The target, a DNA-deoxyinosine glycosylase from Millionella massiliensis, presents a site where helices and loops mix many charged side chains with a few nonpolar ones. Burying charged groups strips them of water, so a binder has to repay that cost with polar partners and close packing.

Target sequence: MKILHSFDPVVTPASRILILGTMPGVASLRKQEYYGFPHNAFWRIIAALTDHDTVPDVYEERLEMIRCGGMALWDVCHSCRRVGSLDSNILDEVPNDIVGLLDSHPSIRTVVFNGTPAHRLFKRHIGLKTLEGREVLVMPSTSPANASWSYERKLAAWSVLKTRL

Starting nanobody (VHH): QVQLVESGGGLVQAGGSLRLSCAASGRTFKYYAMGWFRQAPGKERESVAAINSGGSRTHYADSVKGRFTISRDNSKNTVYLQMNSLKPEDTAVYYCAAGGSLGLGIEPRVHYWGQGTQVTVSS

Predicted starting complex, target first:
């Protein structure tokens, strides 16, 4: 039996946008970094949205792009259990207290799901009604597993956030 | 929290020049887009110029293009506005601003404002 835990949120009192994935992937868990897999487009997209010329090599500097950009990071799942080693079946999902985060950070008026699985998981375990009064956006997943979307298409879709930063 | 302190404002004759400086506190300056806004009496605050975190891209209001130049020195945590060929209509309080993307072609969202510095251009 293997119990997986997601990371603490990255958030400030000035955060305006909460970005939610489902759960950190294998590379992210190994590195203990949000979106740690090198071919995930997430950090390239964030740098572009915040007008940075490059993605910083140092993880702590990437988190500063999030904070200074008015964003926050978390995942929908706090913990889950994986049955088997390569099995995609995730059991016993326990959601993070996202409503609690939102209540304590009233400046967050936009919630962004990185991929439809995160949106579906939130709807199932927490319920979309809890987001009433806030803007909700579902973005194409930044994961390289989303191969039908080029980087340019992903960036175009995510770029609607520039007015919400 | 970031604090922004403007300096270099004052009274200047039309056709003259002035250089505004904005000193930023803390180590996070290099991660912000920076900008200058101004507010004339009885008018809305308006964007004047913006510069991205690395300094490679700038944007100017049409009314100041060719006359004003924004720049930054990330080693000194300072952003500058060089104002040349000043006109009486440039008279305003000028504010330094920091944000995630200060409207390099879109409506800006400002995270932190300076206190402002008065610029008065006389005939």
């Amino acid at each position: 039996m293997k119990i997986l835990h997601s990371f603490d949120p990255v958030v400030t009192p000035a955060s305006r946008i909460l970005i939610l994935g489902t759960m950190p992937g294998v590379a992210s868990l190994r590195k203990q970094e949000y979106y740690g897999f090198p071919h995930n487009a997430f950090w390239r997209i964030i740098a572009a949205l915040t007008d940075h010329d490059t993605v910083p090599d140092v993880y702590e500097e990437r988190l500063e792009m999030i904070r200074c950009g008015g964003m926050a990071l978390w995942d929908v799942c706090h913990s889950c259990r994986r049955v088997g080693s390569l099995d995609s079946n995730i059991l016993d999902e326990v959601p993070n207290d996202i409503v609690g985060l939102l209540d304590s950070h009233p400046s967050i008026r936009t919630v962004v799901f990185n991929g439809t699985p995160a949106h579906r998981l939130f709807k199932r375990h927490i319920g979309l009604k809890t987001l009433e009064g806030r803007e909700v956006l579902v973005m194409p997943s930044t994961s390289p597993a989303n191969a039908s979307w080029s980087y340019e298409r992903k960036l175009a879709a995510w770029s609607v956030l520039k007015t919400r930063l | 929290q970031v604090q922004l302190v403007e300096s270099g404002g004052g009274l200047v004759q039309a056709g003259g020049s002035l250089r505004l400086s904005c000193a930023a506190s803390g180590r996070t300056f290099k991660y912000y887009a920076m900008g200058w806004f101004r507010q004339a009496p009885g008018k809305e605050r308006e964007s004047v110029a913006a510069i991205n975190s690395g300094g490679s891209r700038t944007h100017y209001a049409d009314s100041v293009k060719g006359r004003f130049t924004i720049s930054r020195d990330n080693s000194k945590n300072t952003v500058y506005l060089q104002m040349n060929s000043l006109k009486p209509e440039d008279t305003a309080v000028y504010y330094c601003a920091a944000g995630g993307s200060l409207g390099l072609g879109i409506e800006p969202r400002v995270h932190y404002w300076g206190q402002g510095t008065q610029v008065t251009v006389s005939s």

All structures and binding effects here are predicted by computation, and none is measured in the laboratory. Residues are numbered sequentially along each chain, without an antibody scheme. Each step makes substitutions in the binder, working from the best design so far.

## Step 1: position 32

Weaker binding to the target is computed for Y to R at position 32, in CDR1. Neither this variant nor the starting design can be placed reliably on the target, so contacts offer no explanation. The tyrosine stays.

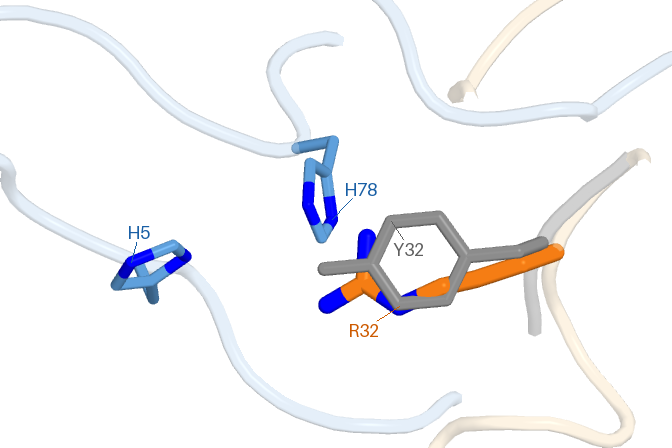
Y to R at position 32, with the old binder laid onto the new pose, the old side chain gray, the new one orange and target H5 and H78 blue. Only one of the repeated predictions is pictured each time, with dashes for its possible hydrogen bonds; some don't hold up in repeat predictions, and the text doesn't count them.

## Step 2: positions 53 and 101

Next to the starting design, the variant with S to P at position 53 (CDR2) and S to M at position 101 (CDR3) is predicted to bind far better. A defined pose emerges, with P53 against target D51 and H52, and M101 against target D51. Proline may stiffen its loop while methionine adds packing surface, but this step cannot divide the credit. Both are carried forward.

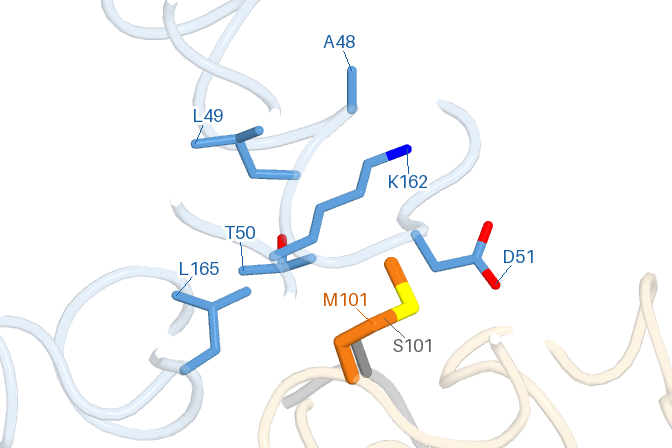
S to M at position 101, with target T50, D51, K162 and L165.

## Step 3: position 32

Following Y to W at position 32, predicted affinity decreases relative to the best design so far. Either ring rests on target C68. Binder K30 and Y31 gain polar bonds to target E61, but binder T28 loses contact with C68, suggesting that the larger indole shifts CDR1. The variant is dropped.

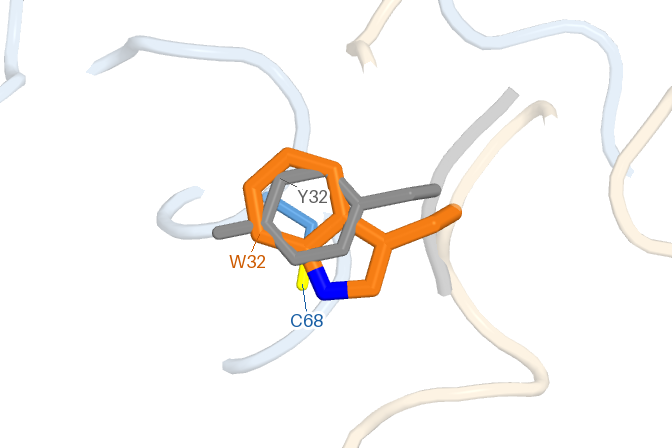
Y to W at position 32, with target C68.

## Step 4: positions 31 and 99

For Y to K at position 31 (CDR1) with G to S at position 99 (CDR3), computed binding is much weaker, and no reliable pose remains. Y31 otherwise lies across target E61, E64 and C68, while G99 grazes C68. Loss of the ring or crowding by the serine could be responsible, and neither substitution is kept.

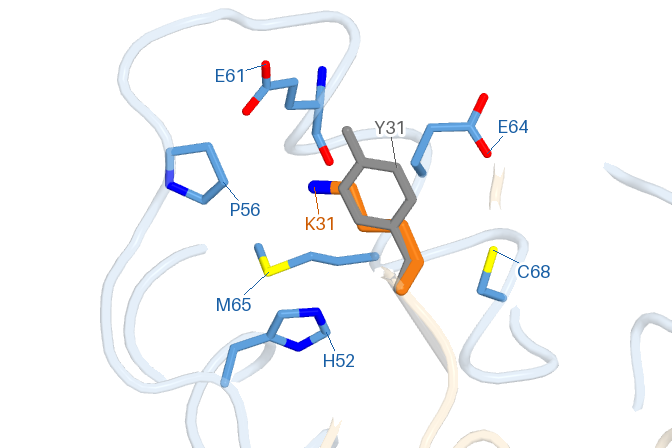
Y to K at position 31, laid onto the earlier pose, with target E61, E64 and C68.

## Step 5: position 109

Next to the best design so far, the variant with R to K at position 109 (CDR3) is predicted to bind about equally well. The arginine touches target T163 and L165 and sits near the like charge of target R16. Lysine packs against all three and target R164, with no evident benefit, so arginine stays.

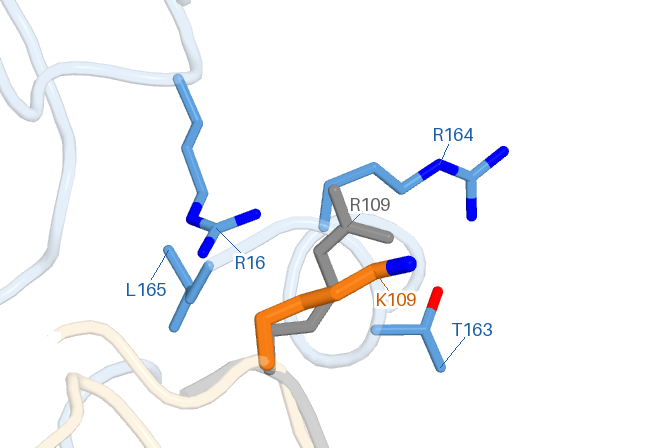
R to K at position 109, with target R16, T163, R164 and L165.

## Step 6: position 53

Following P to G at position 53, modelled affinity decreases sharply. The ring that meets target D51 and H52 is gone, and the pose becomes uncertain even with binder M101 present. Proline thus matters in its own right, probably through packing, backbone restraint or both, and it is retained.

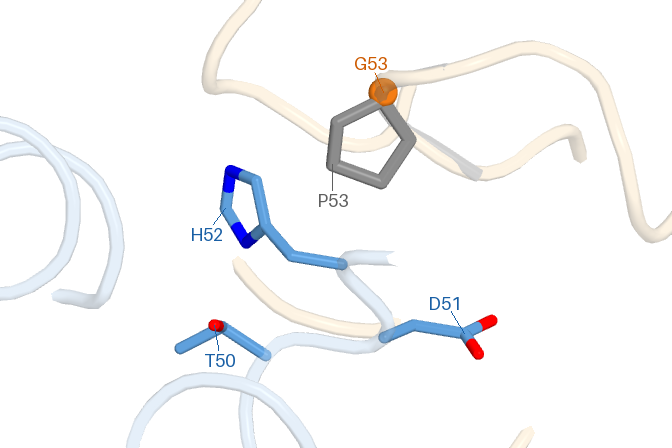
P to G at position 53, laid onto the earlier pose, with target T50, D51 and H52.

## Step 7: position 31

Y to S at position 31 gives weaker computed binding. Serine still reaches target E64 and C68 but loses the ring's contact with E61. Binder K30 gains a salt bridge to that glutamate and binder T28 a contact with E64, apparently too little to replace the aromatic surface. The serine is discarded.

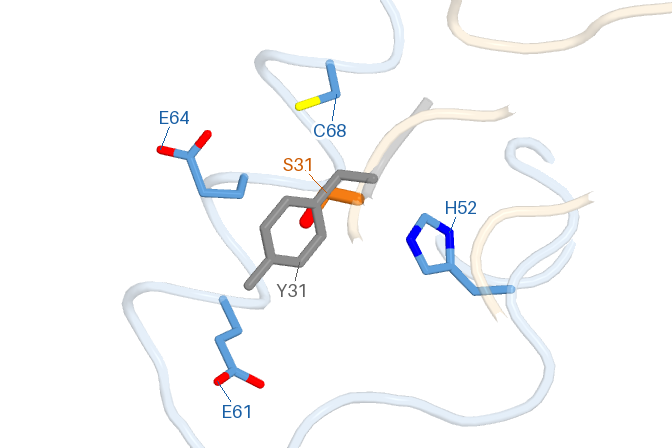
Y to S at position 31, with target E61, E64 and C68.

## Step 8: position 32

Next to the best design so far, the variant with Y to R at position 32 is predicted to bind better, and it is carried forward. Both residues pack against target C68, so direct contacts do not explain the gain. A positive charge may suit this largely acidic site at longer range. The same substitution is unfavorable in step 1, which suggests that it helps only once a pose is established.

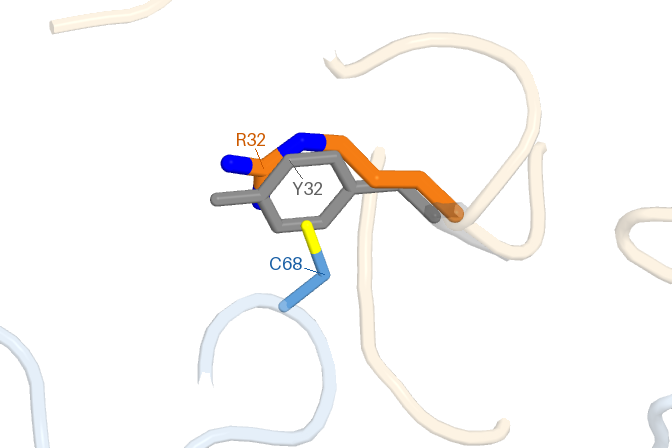
Y to R at position 32, with target C68.

## Step 9: position 54

Following G to H at position 54, in CDR2, predicted affinity decreases greatly. Glycine only brushes target D53, and with histidine the binder has no dependable placement. The loop may need glycine's small size or backbone freedom, and glycine stays.

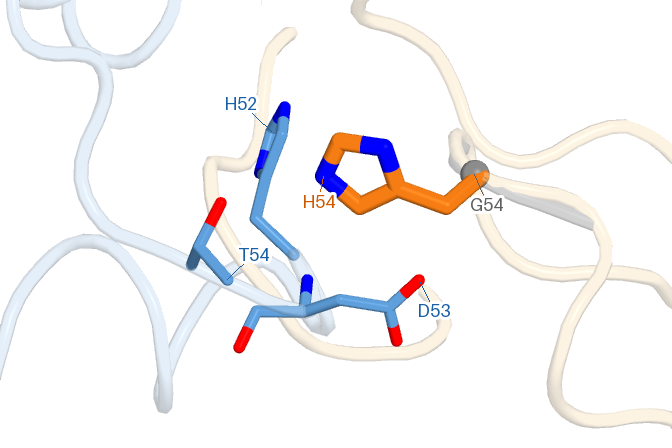
G to H at position 54, laid onto the earlier pose, with target H52, D53 and T54.

## Step 10: position 31

For Y to F at position 31, computed binding is tighter, making this the best design so far. Phenylalanine keeps the contacts with target E61, E64 and C68, and binder K30 gains a salt bridge to E61. That bridge also appears in the poorer variants of steps 3 and 7, so it is not sufficient alone. The advantage plausibly lies in keeping the ring while shedding a hydroxyl that is costly to bury.

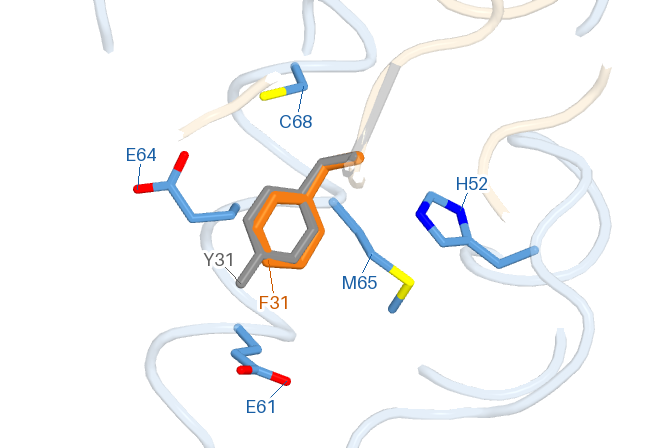
Y to F at position 31, with target E61, E64, M65 and C68.

## Step 11: position 54

With G to H at position 54, now alongside F31, the binder is predicted to bind worse than the best design so far. This time a pose holds, with histidine against target D53 and binder R57 gaining packing against target D51. These contacts apparently do not repay the loss of glycine, which is retained.

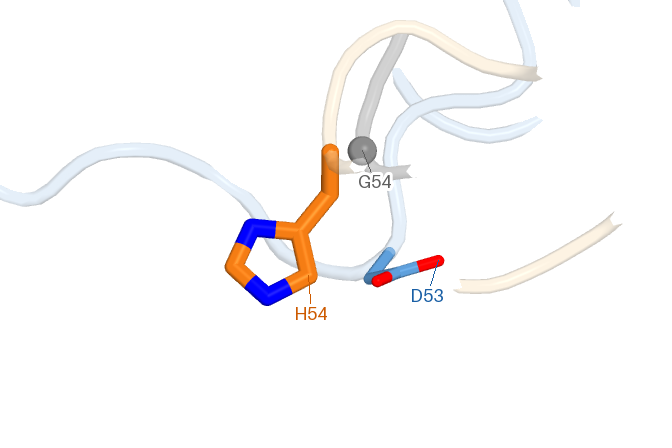
G to H at position 54, with target D53.

## Step 12: positions 54 and 109

Following G to H at position 54 with R to L at position 109, predicted affinity is roughly maintained. Histidine contacts target H52 and D53 and hydrogen bonds to the D53 backbone. Leucine lies against target R164 and L165 and removes a positive charge from beside target R16.

Comparison with step 11 suggests that leucine offsets the cost of histidine, though whether through charge relief, packing or a better seated histidine is unclear. The pair is not adopted.

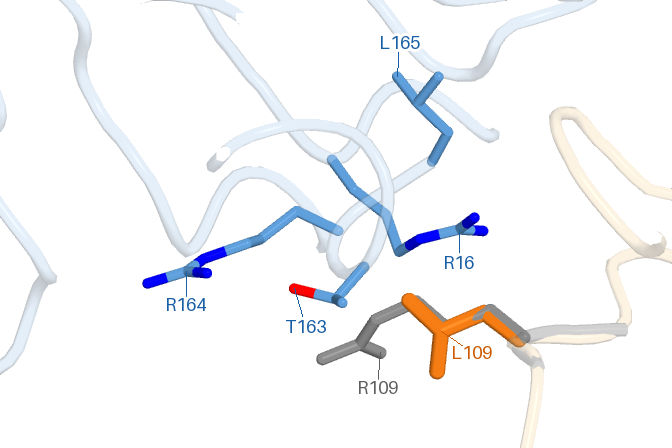
R to L at position 109, with target R16, T163, R164 and L165.

## Step 13: positions 32 and 100

R to S at position 32 with G to T at position 100 (CDR3) gives much weaker computed binding. Serine scarcely reaches target C68. Glycine skims target T50, C68, G69 and L165, whereas threonine presses on G69 alone.

Binder L104 gains a contact with target D51, but binder T28, M101 and H111 lose their packing with target C68, D51 and R16, respectively. The branched threonine may wedge the surfaces apart, although its effect cannot be separated from the loss of arginine. Both are dropped.

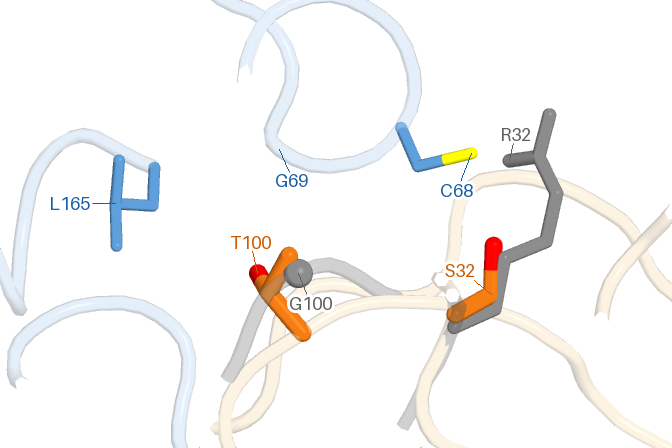
G to T at position 100 and R to S at position 32, with target C68, G69 and L165.

## Step 14: position 56

Next to the best design so far, the variant with S to Y at position 56 (CDR2) is predicted to bind far worse. Serine hydrogen bonds to target D53, while the tyrosine variant finds no settled pose. The bulky ring probably cannot put its hydroxyl in the same place, and serine stays.

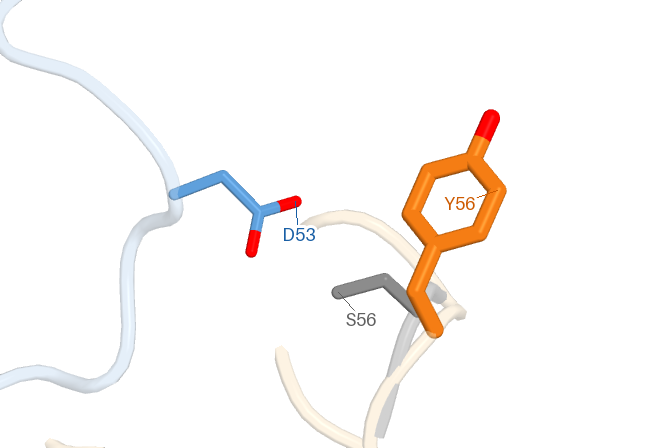
S to Y at position 56, laid onto the earlier pose, with target D53.

## Step 15: position 109

Following R to K at position 109, now with binder F31 and R32 present, modelled affinity decreases. Lysine keeps the contacts with target R16 and L165 and adds T163 and R164, but its charge remains near R16, and binder H111 loses its packing there. That loss may explain the difference from step 5. Arginine is kept.

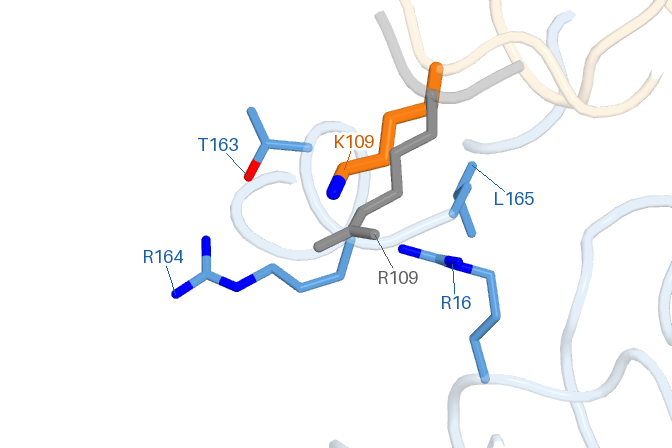
R to K at position 109, with target R16, T163, R164 and L165.

## Step 16: positions 31 and 53

For F to Y at position 31 with P to L at position 53, computed binding is far weaker, and the binder moves to another surface. Y31 meets target D8 and P9, while L53 meets target W74, D97 and G100, with a backbone hydrogen bond to D97. Earlier designs hold the usual pose with Y31, so replacing proline is the likelier cause. Neither substitution is kept.

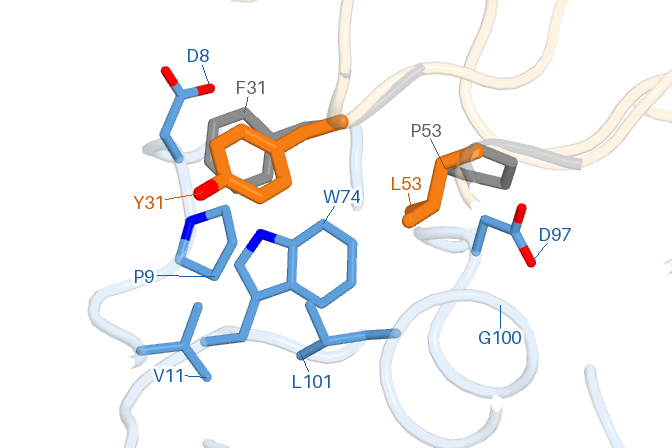
F to Y at position 31 and P to L at position 53, with the old binder laid onto the new pose beside target D8, P9, W74 and D97.

## Step 17: position 32

The variant with R to Y at position 32 is predicted to bind worse than the best design so far. Contact with target C68 persists and binder M101 gains one with target L165, so packing does not explain the decline. The result agrees with step 8, and arginine stays.

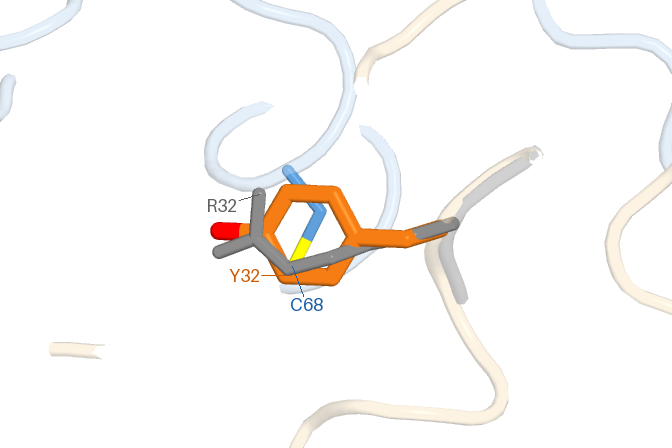
R to Y at position 32, with target C68.

## Step 18: positions 54 and 57

Following G to S at position 54 with R to Y at position 57, both in CDR2, predicted affinity decreases steeply and the pose becomes unreliable. Binder R57 forms salt bridges with target D51 and D53 and a hydrogen bond to the D51 backbone. Tyrosine cannot supply that charge, though replacing the glycine beside D53 may also contribute. The pair is discarded.

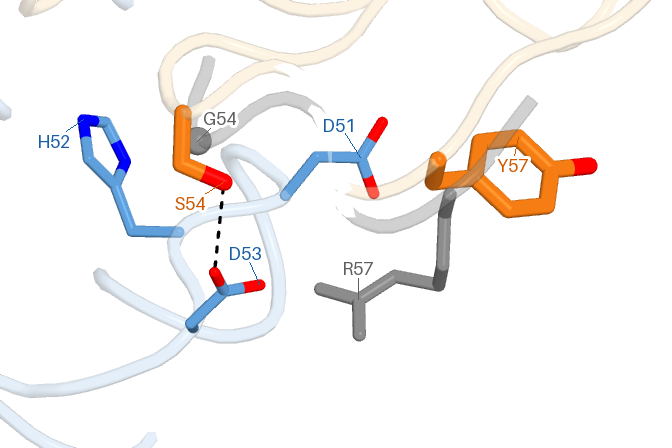
R to Y at position 57 and G to S at position 54, with target D51, H52 and D53.

## The resulting design and the target's preferences

Best design overall: QVQLVESGGGLVQAGGSLRLSCAASGRTFKFRAMGWFRQAPGKERESVAAINPGGSRTHYADSVKGRFTISRDNSKNTVYLQMNSLKPEDTAVYYCAAGGMLGLGIEPRVHYWGQGTQVTVSS

It carries F31, R32, P53 and M101, has a confidently modelled interface, and is predicted to bind far better than the start.

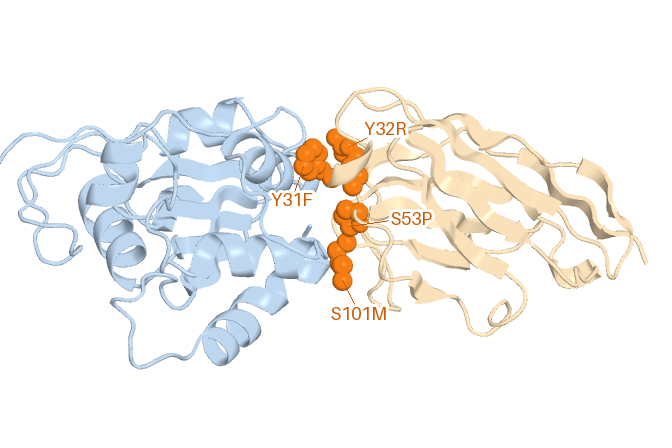
The final complex, with the target pale blue, the binder pale orange and the side chains that differ from the start as orange spheres.

In CDR1, the predictions favor phenylalanine at position 31 against target E61, E64 and C68, and arginine over an aromatic ring at position 32. Binder K30 adds a salt bridge to E61. In CDR3, binder M101 spans target D51 and K162, while binder R109 and H111 meet target R16 and L165. Lysine at position 109 offers no advantage, and leucine remains untested alone.

The target loop from D51 to D53 appears especially demanding. The favored CDR2 offers it a rigid proline at position 53, small hydrogen-bonding side chains in N52 and S56, and a positive charge at position 57. The predictions argue against replacing that proline or adding bulk at positions 54 and 56. More tentatively, since the evidence comes from paired substitutions, they favor leaving binder positions 99 and 100 as glycine.